# Design review: a minibinder against an SCP2 domain

The target was the SCP2 domain of hydroxysteroid dehydrogenase-like protein 2 from Xenopus laevis.

Target sequence: ASPLQETFKAIERSVNEEAVKSTQGIYQFVLSGEESGNWFLDLKNDKGGVGKGEPSTKADVVMSMDSGDFIKMFAGKMKPTMAFMSGKLKIKGDMGLALKLEKILGQMN

Starting binder sequence: SLEKLKKKLKNYEGARELVREDKKEALEEIESKKKKKDFRKKFDAFIKKLTKIIEKLEKEIEKAEN

In silico complex, binder last:
């Protein structure tokens, strides 16, 4: 599987009812570059989930970045706050939810 | 609703604290005086933006409680 697919598999392994309860948010990822495409992370409904494309209900936050940078961010090599500050990550919607991803990324290590 | 506002406030307060922690860590690792000043300015602007959102939420919560 591609590095991006492996990244989303790892995110999916972090999804559980406690993450849903603590986060209560739906993330839309709009990725560009080598592996462009849309993905979502649902930490609001039911037991949560990850999927390609758009979520069934409206996302609370949309995060746009290069797929390579996204992979680095979720590998713990780039903090979401630093990615935002450097212009690599663009955020529309609930910024508070976007920045909580740091806790989720930590769980993947 | 009041409950939703309080949850949003808690999320933004947590986000601001994470930015403050990241600011401290990042600035300690940067050696260039020019780069350090540039990053401090960006961090402070972000913290200020989050603070304005927090203050707005606090006022909305106060209004809803009164």
């Amino acid at each position: 599987a591609s590095p991006l697919q492996e990244t989303f598999k790892a995110i999916e392994r972090s999804v559980n009812e406690e993450a849903v309860k603590s986060t209560q948010g739906i993330y839309q990822f709009v990725l560009s570059g080598e592996e462009s495409g849309n993905w979502f992370l649902d930490l609001k409904n039911d037991k949560g989930g990850v999927g390609k494309g758009e979520p069934s209900t409206k996302a609370d936050v949309v995060m746009s970045m290069d797929s390579g940078d996204f992979i680095k961010m979720f590998a713990g090599k780039m903090k979401p706050t630093m990615a935002f500050m450097s212009g690599k990550l663009k955020i529309k919607g609930d910024m508070g939810l976007a920045l909580k991803l740091e806790k989720i990324l930590g769980q993947m290590n | 609703s009041l409950e939703k506002l309080k949850k949003k406030l808690k999320n933004y307060e947590g986000a601001r604290e994470l930015v403050r922690e990241d600011k401290k860590e990042a600035l300690e690792e940067i050696e260039s005086k020019k780069k350090k000043k540039d990053f401090r300015k960006k961090f402070d602007a972000f913290i200020k933006k989050l603070t304005k959102i927090i203050e707005k939420l606090e006022k909305e919560i106060e209004k809803a409680e009164n």

All structures here were computed, and every effect on binding is a prediction drawn from them rather than a measurement.

## G14D/A26R

In the binder's first helix, G14 had no steady target contact, and A26 only grazed target M82. Checked in silico, G14D/A26R looked like an upgrade and became the working design.

D14 formed a salt bridge with target K100, while R26 still only grazed M82. Binder N11 gained contacts with target D94 and L97, and binder V19 with target T81. The new charge pair was the likeliest cause, although neither mutation was tested alone.

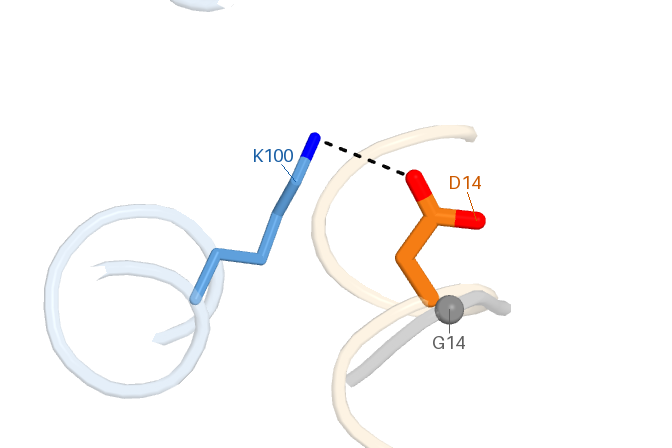
G14D beside target K100, with the old side chain in gray, the new one in orange and target residues in blue. The close-ups each come from a single predicted structure, whose polar contacts are dashed; the text follows the consensus of the predictions, so the two can differ.

## S1N/E17D/N66Q

Binder S1 and N66, at the chain ends, and E17, in the first helix, made no lasting contact with the target. The computed verdict on S1N/E17D/N66Q was that it seemed not to matter for binding, so the working design stayed.

The replacements also stayed clear of the target, which probably explained the result despite some shifted contacts elsewhere.

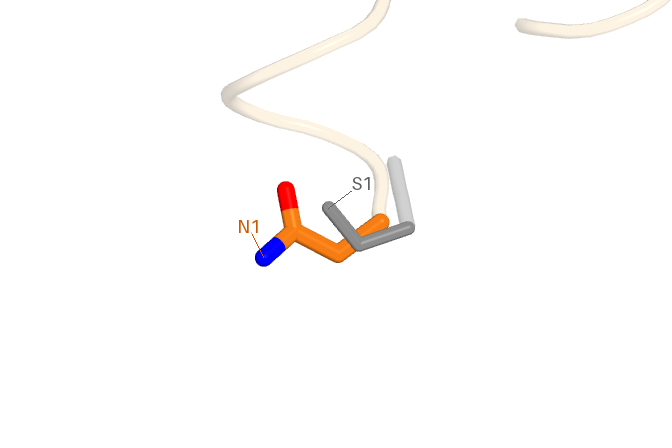
S1N, with no target residue near enough to draw.

## N11Y/L18F/K42Q

Binder N11 hydrogen-bonded to target D94 and K100, and L18 lay against target K100 and K103. K42, in the binder's second helix, skimmed target M85. The prediction for N11Y/L18F/K42Q was that binding went down, and the mutant was dropped.

The binder adopted a different pose. Y11 hydrogen-bonded to the backbone of target I91, F18 met target G96, L99 and K100, and Q42 met target M82. Losing the compact asparagine's hydrogen bonds may have loosened the original arrangement.

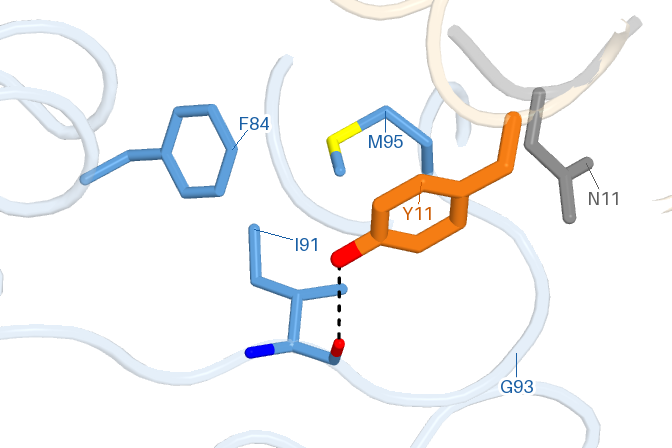
N11Y with target F84, I91, G93 and M95, the old binder overlaid on the new pose.

## N11M/Y12I

Next to binder N11 and its hydrogen bonds, Y12 covered target M95 and G96 and hydrogen-bonded to the M95 backbone. Carrying N11M/Y12I, the binder was predicted to be far weaker than the working design.

It could not be placed reliably on the target. Neither hydrophobic replacement could reproduce the old hydrogen bonds, but which mutation mattered was unresolved.

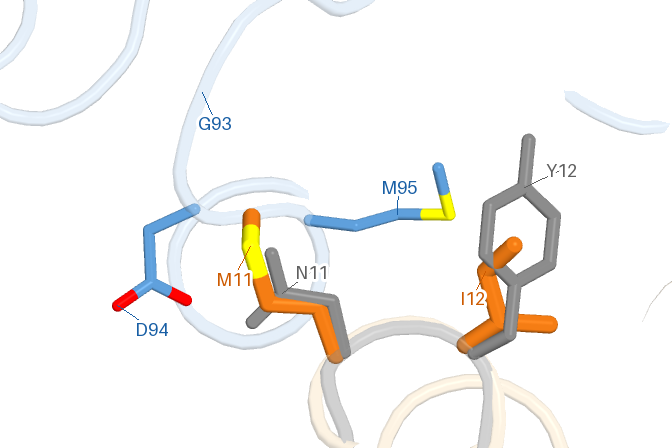
N11M/Y12I with target G93, D94 and M95, the old binder overlaid on the new pose.

## Y12N/A15H/F43W

Binder Y12 touched target M95 and G96, A15 sat against target G96 and L99, and F43 rested on target M82 and M85. Modelling Y12N/A15H/F43W suggested poorer binding, and it was not kept.

In a changed pose, N12 and H15 hydrogen-bonded to the target backbone at M85 and I91 respectively, and W43 met target G93. Histidine may have been too large for the alanine's space, although either other mutation could have contributed.

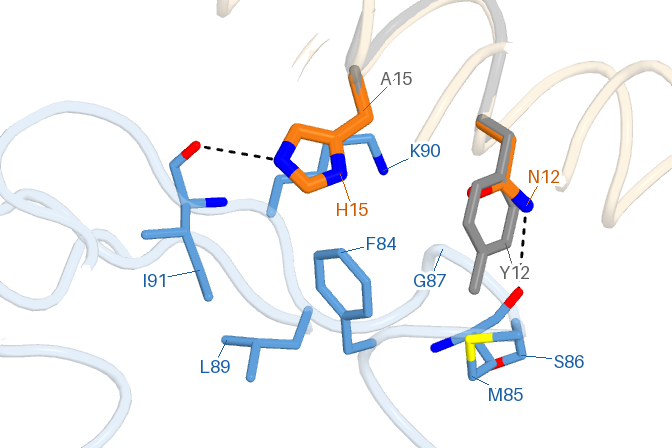
Y12N/A15H with target F84, M85, K90, I91 and their neighbours, the old binder overlaid on the new pose.

## A15L/K49M

Binder A15 faced target G96 and L99, while K49 brushed target F84 and M95. The A15L/K49M mutant showed poorer predicted binding and was set aside.

L15 contacted target L99 and K100, and M49 contacted target M95, but binder N11 lost its hydrogen bond to target D94. The larger leucine plausibly nudged the first helix out of position, outweighing any added hydrophobic contact.

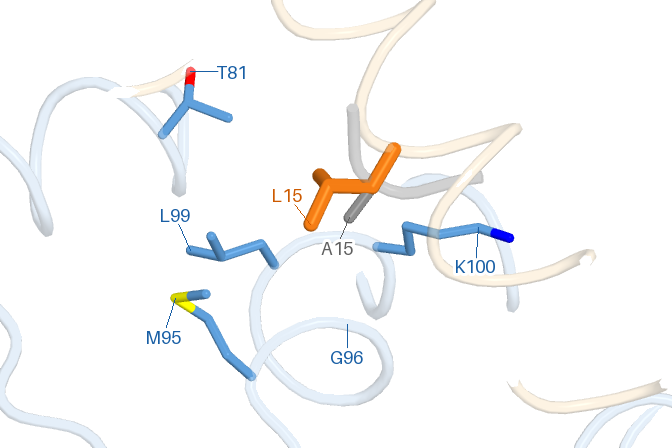
A15L with target T81, M95, G96, L99 and K100.

## D22Y/F43H

Binder D22 hydrogen-bonded to target T81, though it lay near the like charge of target E102. Binder F43 covered target M82 and M85. Checked in silico, D22Y/F43H looked like a large downgrade and was discarded.

No dependable pose emerged. Any relief of charge repulsion was presumably outweighed by losing the aspartate's hydrogen bond, by setting a more polar ring against two methionines, or by both.

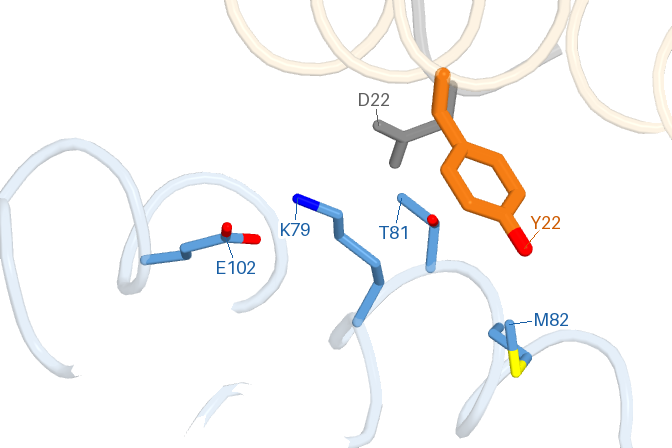
D22Y with target K79, T81, M82 and E102.

## N11V/Y12D

Binder N11 bridged target D94 and K100, and Y12 lay over target M95 and G96. The computed verdict on N11V/Y12D was that it seemed to hurt binding badly, leaving the working design unchanged.

The binder's placement was too uncertain to assign contacts. Valine has no side-chain hydrogen-bonding group, and the new aspartate may have been repelled by target D94.

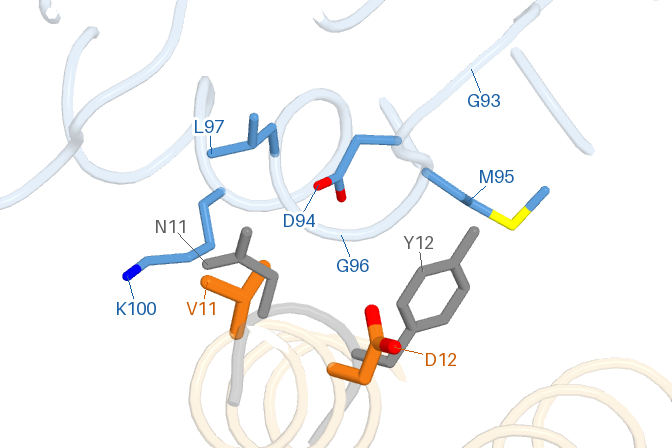
N11V/Y12D with target G93 through L97 and K100.

## F39W/K42M/F46L

Along the binder's second helix, F39 touched target M82, K42 skimmed target M85, and F46 reached target F84, M85, M95 and L99. The prediction for F39W/K42M/F46L was that binding went up, and all three mutations entered the working design.

W39 spanned target M82 and M85, M42 settled against M85, and L46 retained F84 and M85. Binder R26 also came to rest on target M82. Fuller hydrophobic coverage of these two methionines probably helped, even though position 46 reached less of the target.

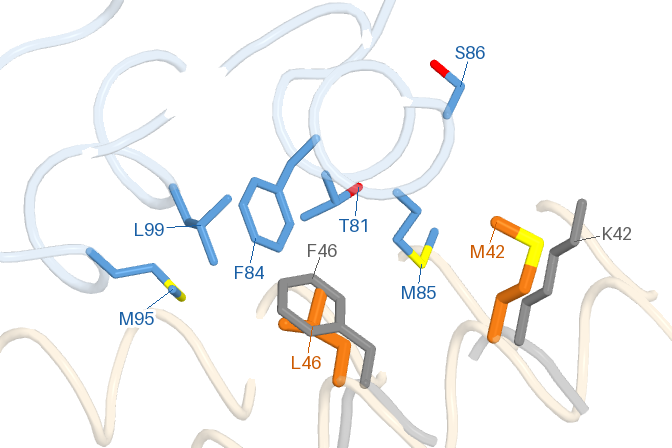
F46L/K42M with target T81, F84, M85, S86, M95 and L99.

## F43Y/L46F

Binder F43 lay on target M82 and M85, and L46 on target F84 and M85. Carrying F43Y/L46F, the binder was expected to be weaker than the working design, so neither mutation was kept.

The restored F46 touched target T81, F84, M85, M95 and L99, but Y43 kept only M85. Binder R26 lost target M82, and binder W39 lost target M85. The added hydroxyl or the bulkier residue at 46 may have disturbed its neighbours' fit.

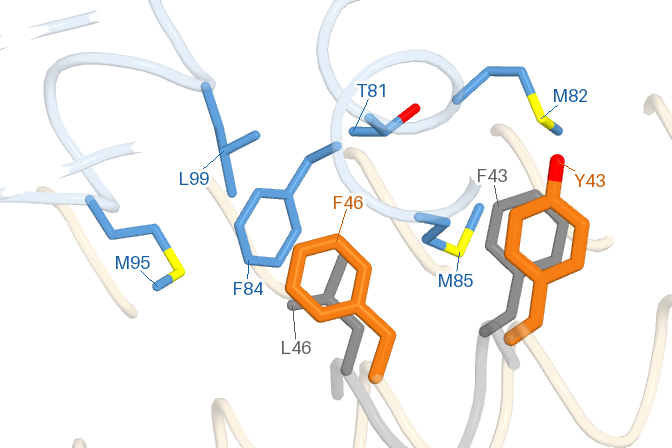
L46F/F43Y with target T81, M82, F84, M85, M95 and L99.

## W39E/K49R

Binder W39 covered target M82 and M85, and K49 now leaned on target M95. Modelling W39E/K49R suggested essentially unchanged binding, and the working design stood.

E39 hardly reached target M82, while R49 kept M95. Binder F43 and L46 gained contacts with target T81 and M95 respectively, as binder N11 and L18 lost some packing. Tryptophan at 39 thus appeared dispensable, at least alongside R49.

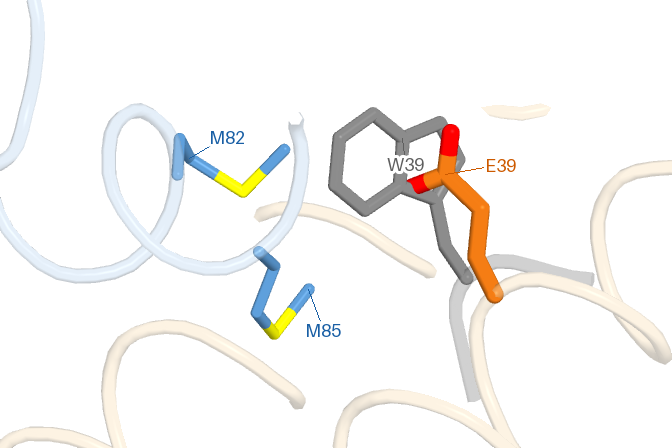
W39E with target M82 and M85.

## K7E/D22G/M42Q

Binder K7 hydrogen-bonded to the backbone of target S22, D22 engaged target K79 and T81, and M42 touched target M85. The K7E/D22G/M42Q mutant showed far poorer predicted binding and was dropped.

It yielded no trustworthy pose. A charge reversal, a helix-weakening glycine and a more polar side chain altered three separate contact sites, and any of them could have been responsible.

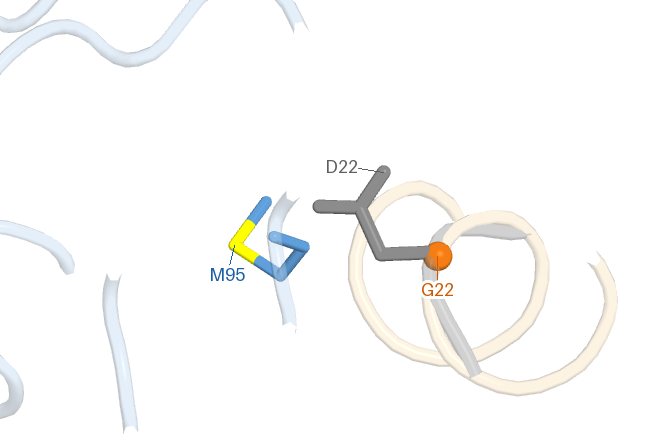
D22G with target M95, the old binder overlaid on the new pose.

## M42L/L46V/K49V

Binder M42 and L46 shared target M85, with L46 also on target F84 and K49 on target M95. Checked in silico, M42L/L46V/K49V looked like a severe downgrade and was not adopted.

The binder could not be positioned with confidence, so hydrophobicity alone seemed insufficient here. The shorter, branched side chains may have lacked reach, and two valines may have weakened the helix.

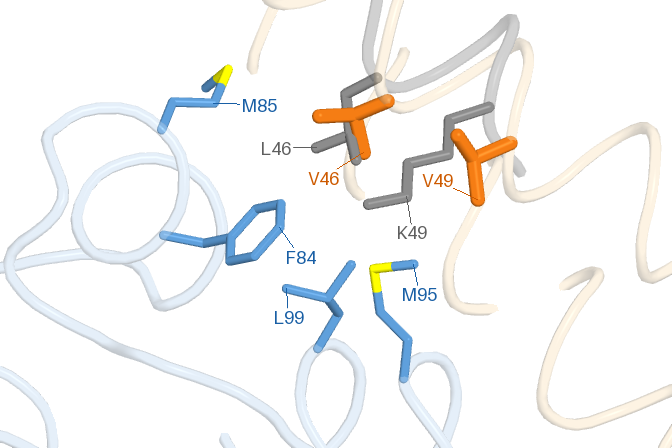
L46V/K49V with target F84, M85, M95 and L99.

## D14W/A15N/R26Y

Binder D14 paired with target K100, A15 sat against target G96 and L99, and R26 rested on target M82. The computed verdict on D14W/A15N/R26Y was that it seemed to hurt binding greatly, and it was discarded.

No reliable complex was obtained. Removing the salt bridge and crowding position 15 with a polar group were both plausible causes.

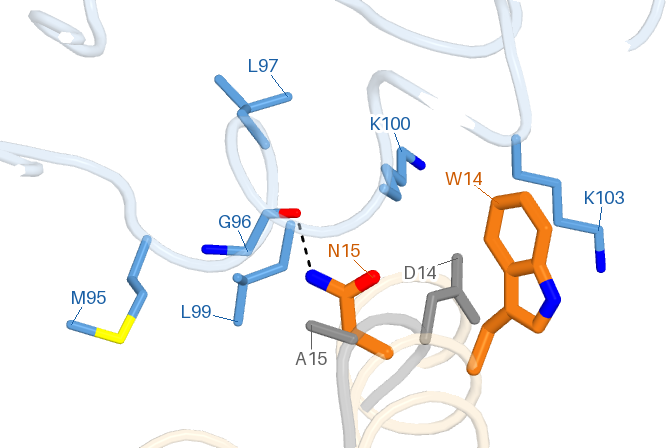
A15N/D14W with target M95, G96, L97, L99, K100 and K103.

## Y12K/D22A

Binder Y12 hydrogen-bonded to the backbone of target M95, and D22 to target T81. The prediction for Y12K/D22A was that binding went sharply down, so the working design stayed.

The pose was again uncertain. Alanine could not replace the aspartate's hydrogen bond, which fitted the earlier losses involving D22, although the new lysine may also have contributed.

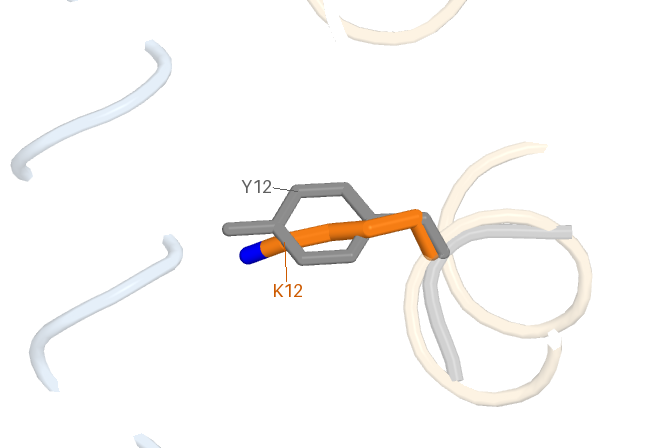
Y12K, the old binder overlaid on the new pose, with no target residue near enough to draw.

## Y12D/D14Y/R26I

Binder Y12 covered target M95 and G96, D14 held the salt bridge to target K100, and R26 touched target M82. Carrying Y12D/D14Y/R26I, the binder was predicted to be weaker than the working design and was set aside.

D12 sat near the like charge of target D94, Y14 lay against target K100 and K103, and I26 met target K79 and M82. Binder A15 lost target G96 and L99. A new salt bridge from binder K8 to target D94 apparently did not offset the repulsion and lost interactions.

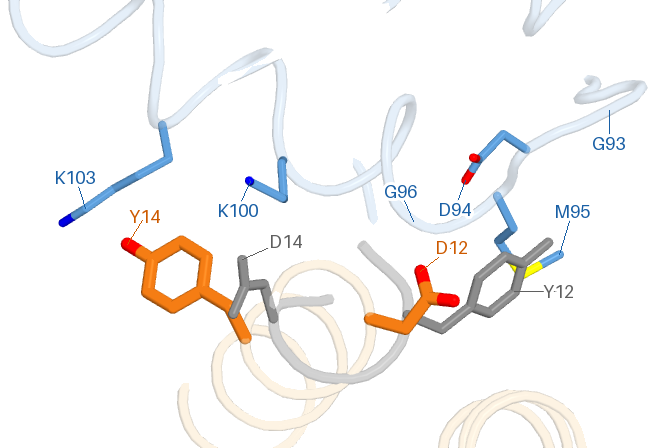
Y12D/D14Y with target G93 through G96, K100 and K103.

## Y12T/A15G

Binder Y12 and A15 both touched target G96, with Y12 also bonded to the target M95 backbone and A15 against target L99. Modelling Y12T/A15G suggested better binding, and the mutant became the working design.

T12 only grazed target G96, and G15 lightly touched target G96, L99 and K100. Binder N11 shifted its packing from target K100 to D94 while keeping both hydrogen bonds. These contacts did not explain the gain, though smaller residues may have let the helix seat more comfortably.

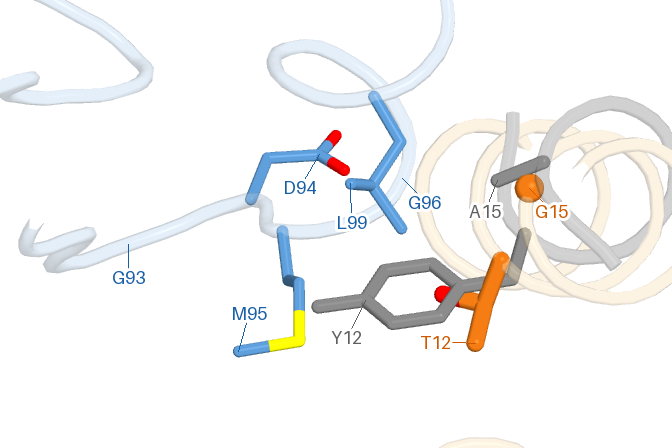
Y12T/A15G with target G93 through G96 and L99.

## N11E/D22Y

Binder N11 hydrogen-bonded to target D94 and K100, and D22 engaged target K79 and T81. The N11E/D22Y mutant showed much poorer predicted binding and was dropped.

No convincing pose remained. Both polar anchors had been replaced, and the glutamate may also have been repelled by target D94.

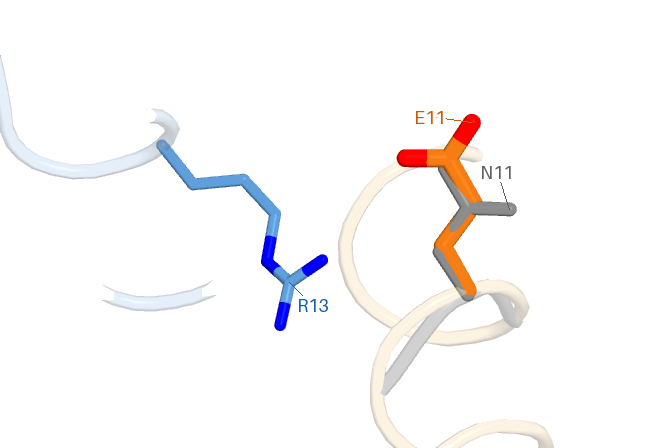
N11E with target R13, the old binder overlaid on the new pose.

## Final design

The best design carried Y12T/G14D/A15G/A26R/F39W/K42M/F46L. It was predicted to bind far better than the starting design, and its interface was modelled with confidence.

Final sequence: SLEKLKKKLKNTEDGRELVREDKKERLEEIESKKKKKDWRKMFDALIKKLTKIIEKLEKEIEKAEN

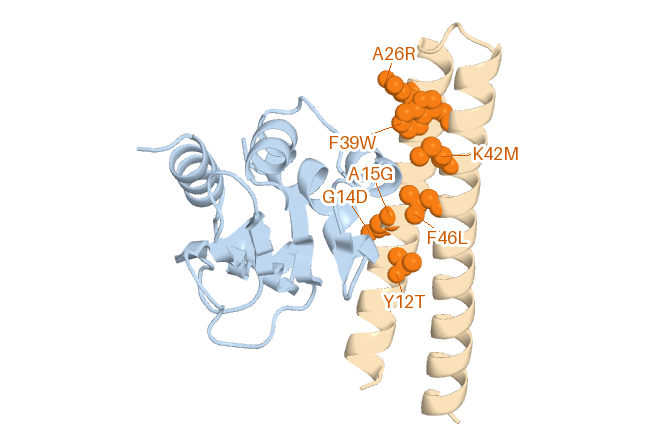
The final complex, with the target in pale blue, the binder in pale orange and side chains that differ from the start as orange spheres.

## What the predictions favored for this target

On the binder's first helix, the predictions favored short polar anchors: N11 between target D94 and K100, D14 paired with target K100, and D22 bonded to target T81. Every mutant that replaced one of these fared worse, although each carried other mutations too. Binder L18 added packing against target K100 and K103, V19 against target T81, and R26 against target M82.

Opposite target G96, the predictions favored little bulk. Binder T12 and G15 improved the design as a pair, whereas every mutant with a residue larger than alanine at 15 lost ground. Tyrosine at 12 was not essential, but mutants with isoleucine, asparagine, aspartate or lysine there all did worse.

On the second helix, the predictions favored a fitted hydrophobic face: binder M42, F43 and L46 over target M82, F84 and M85, with binder L50 on target M95 and L99. Position 39 appeared more tolerant, and conservative mutations at 1, 17 and 66 made no evident difference.

With the caution that the mutations came in groups, the predictions argued against acidic residues at binder positions 11 and 12 near target D94, glutamine at 42, replacing F43 with other rings, and shortening 42, 46 and 49 together to branched side chains.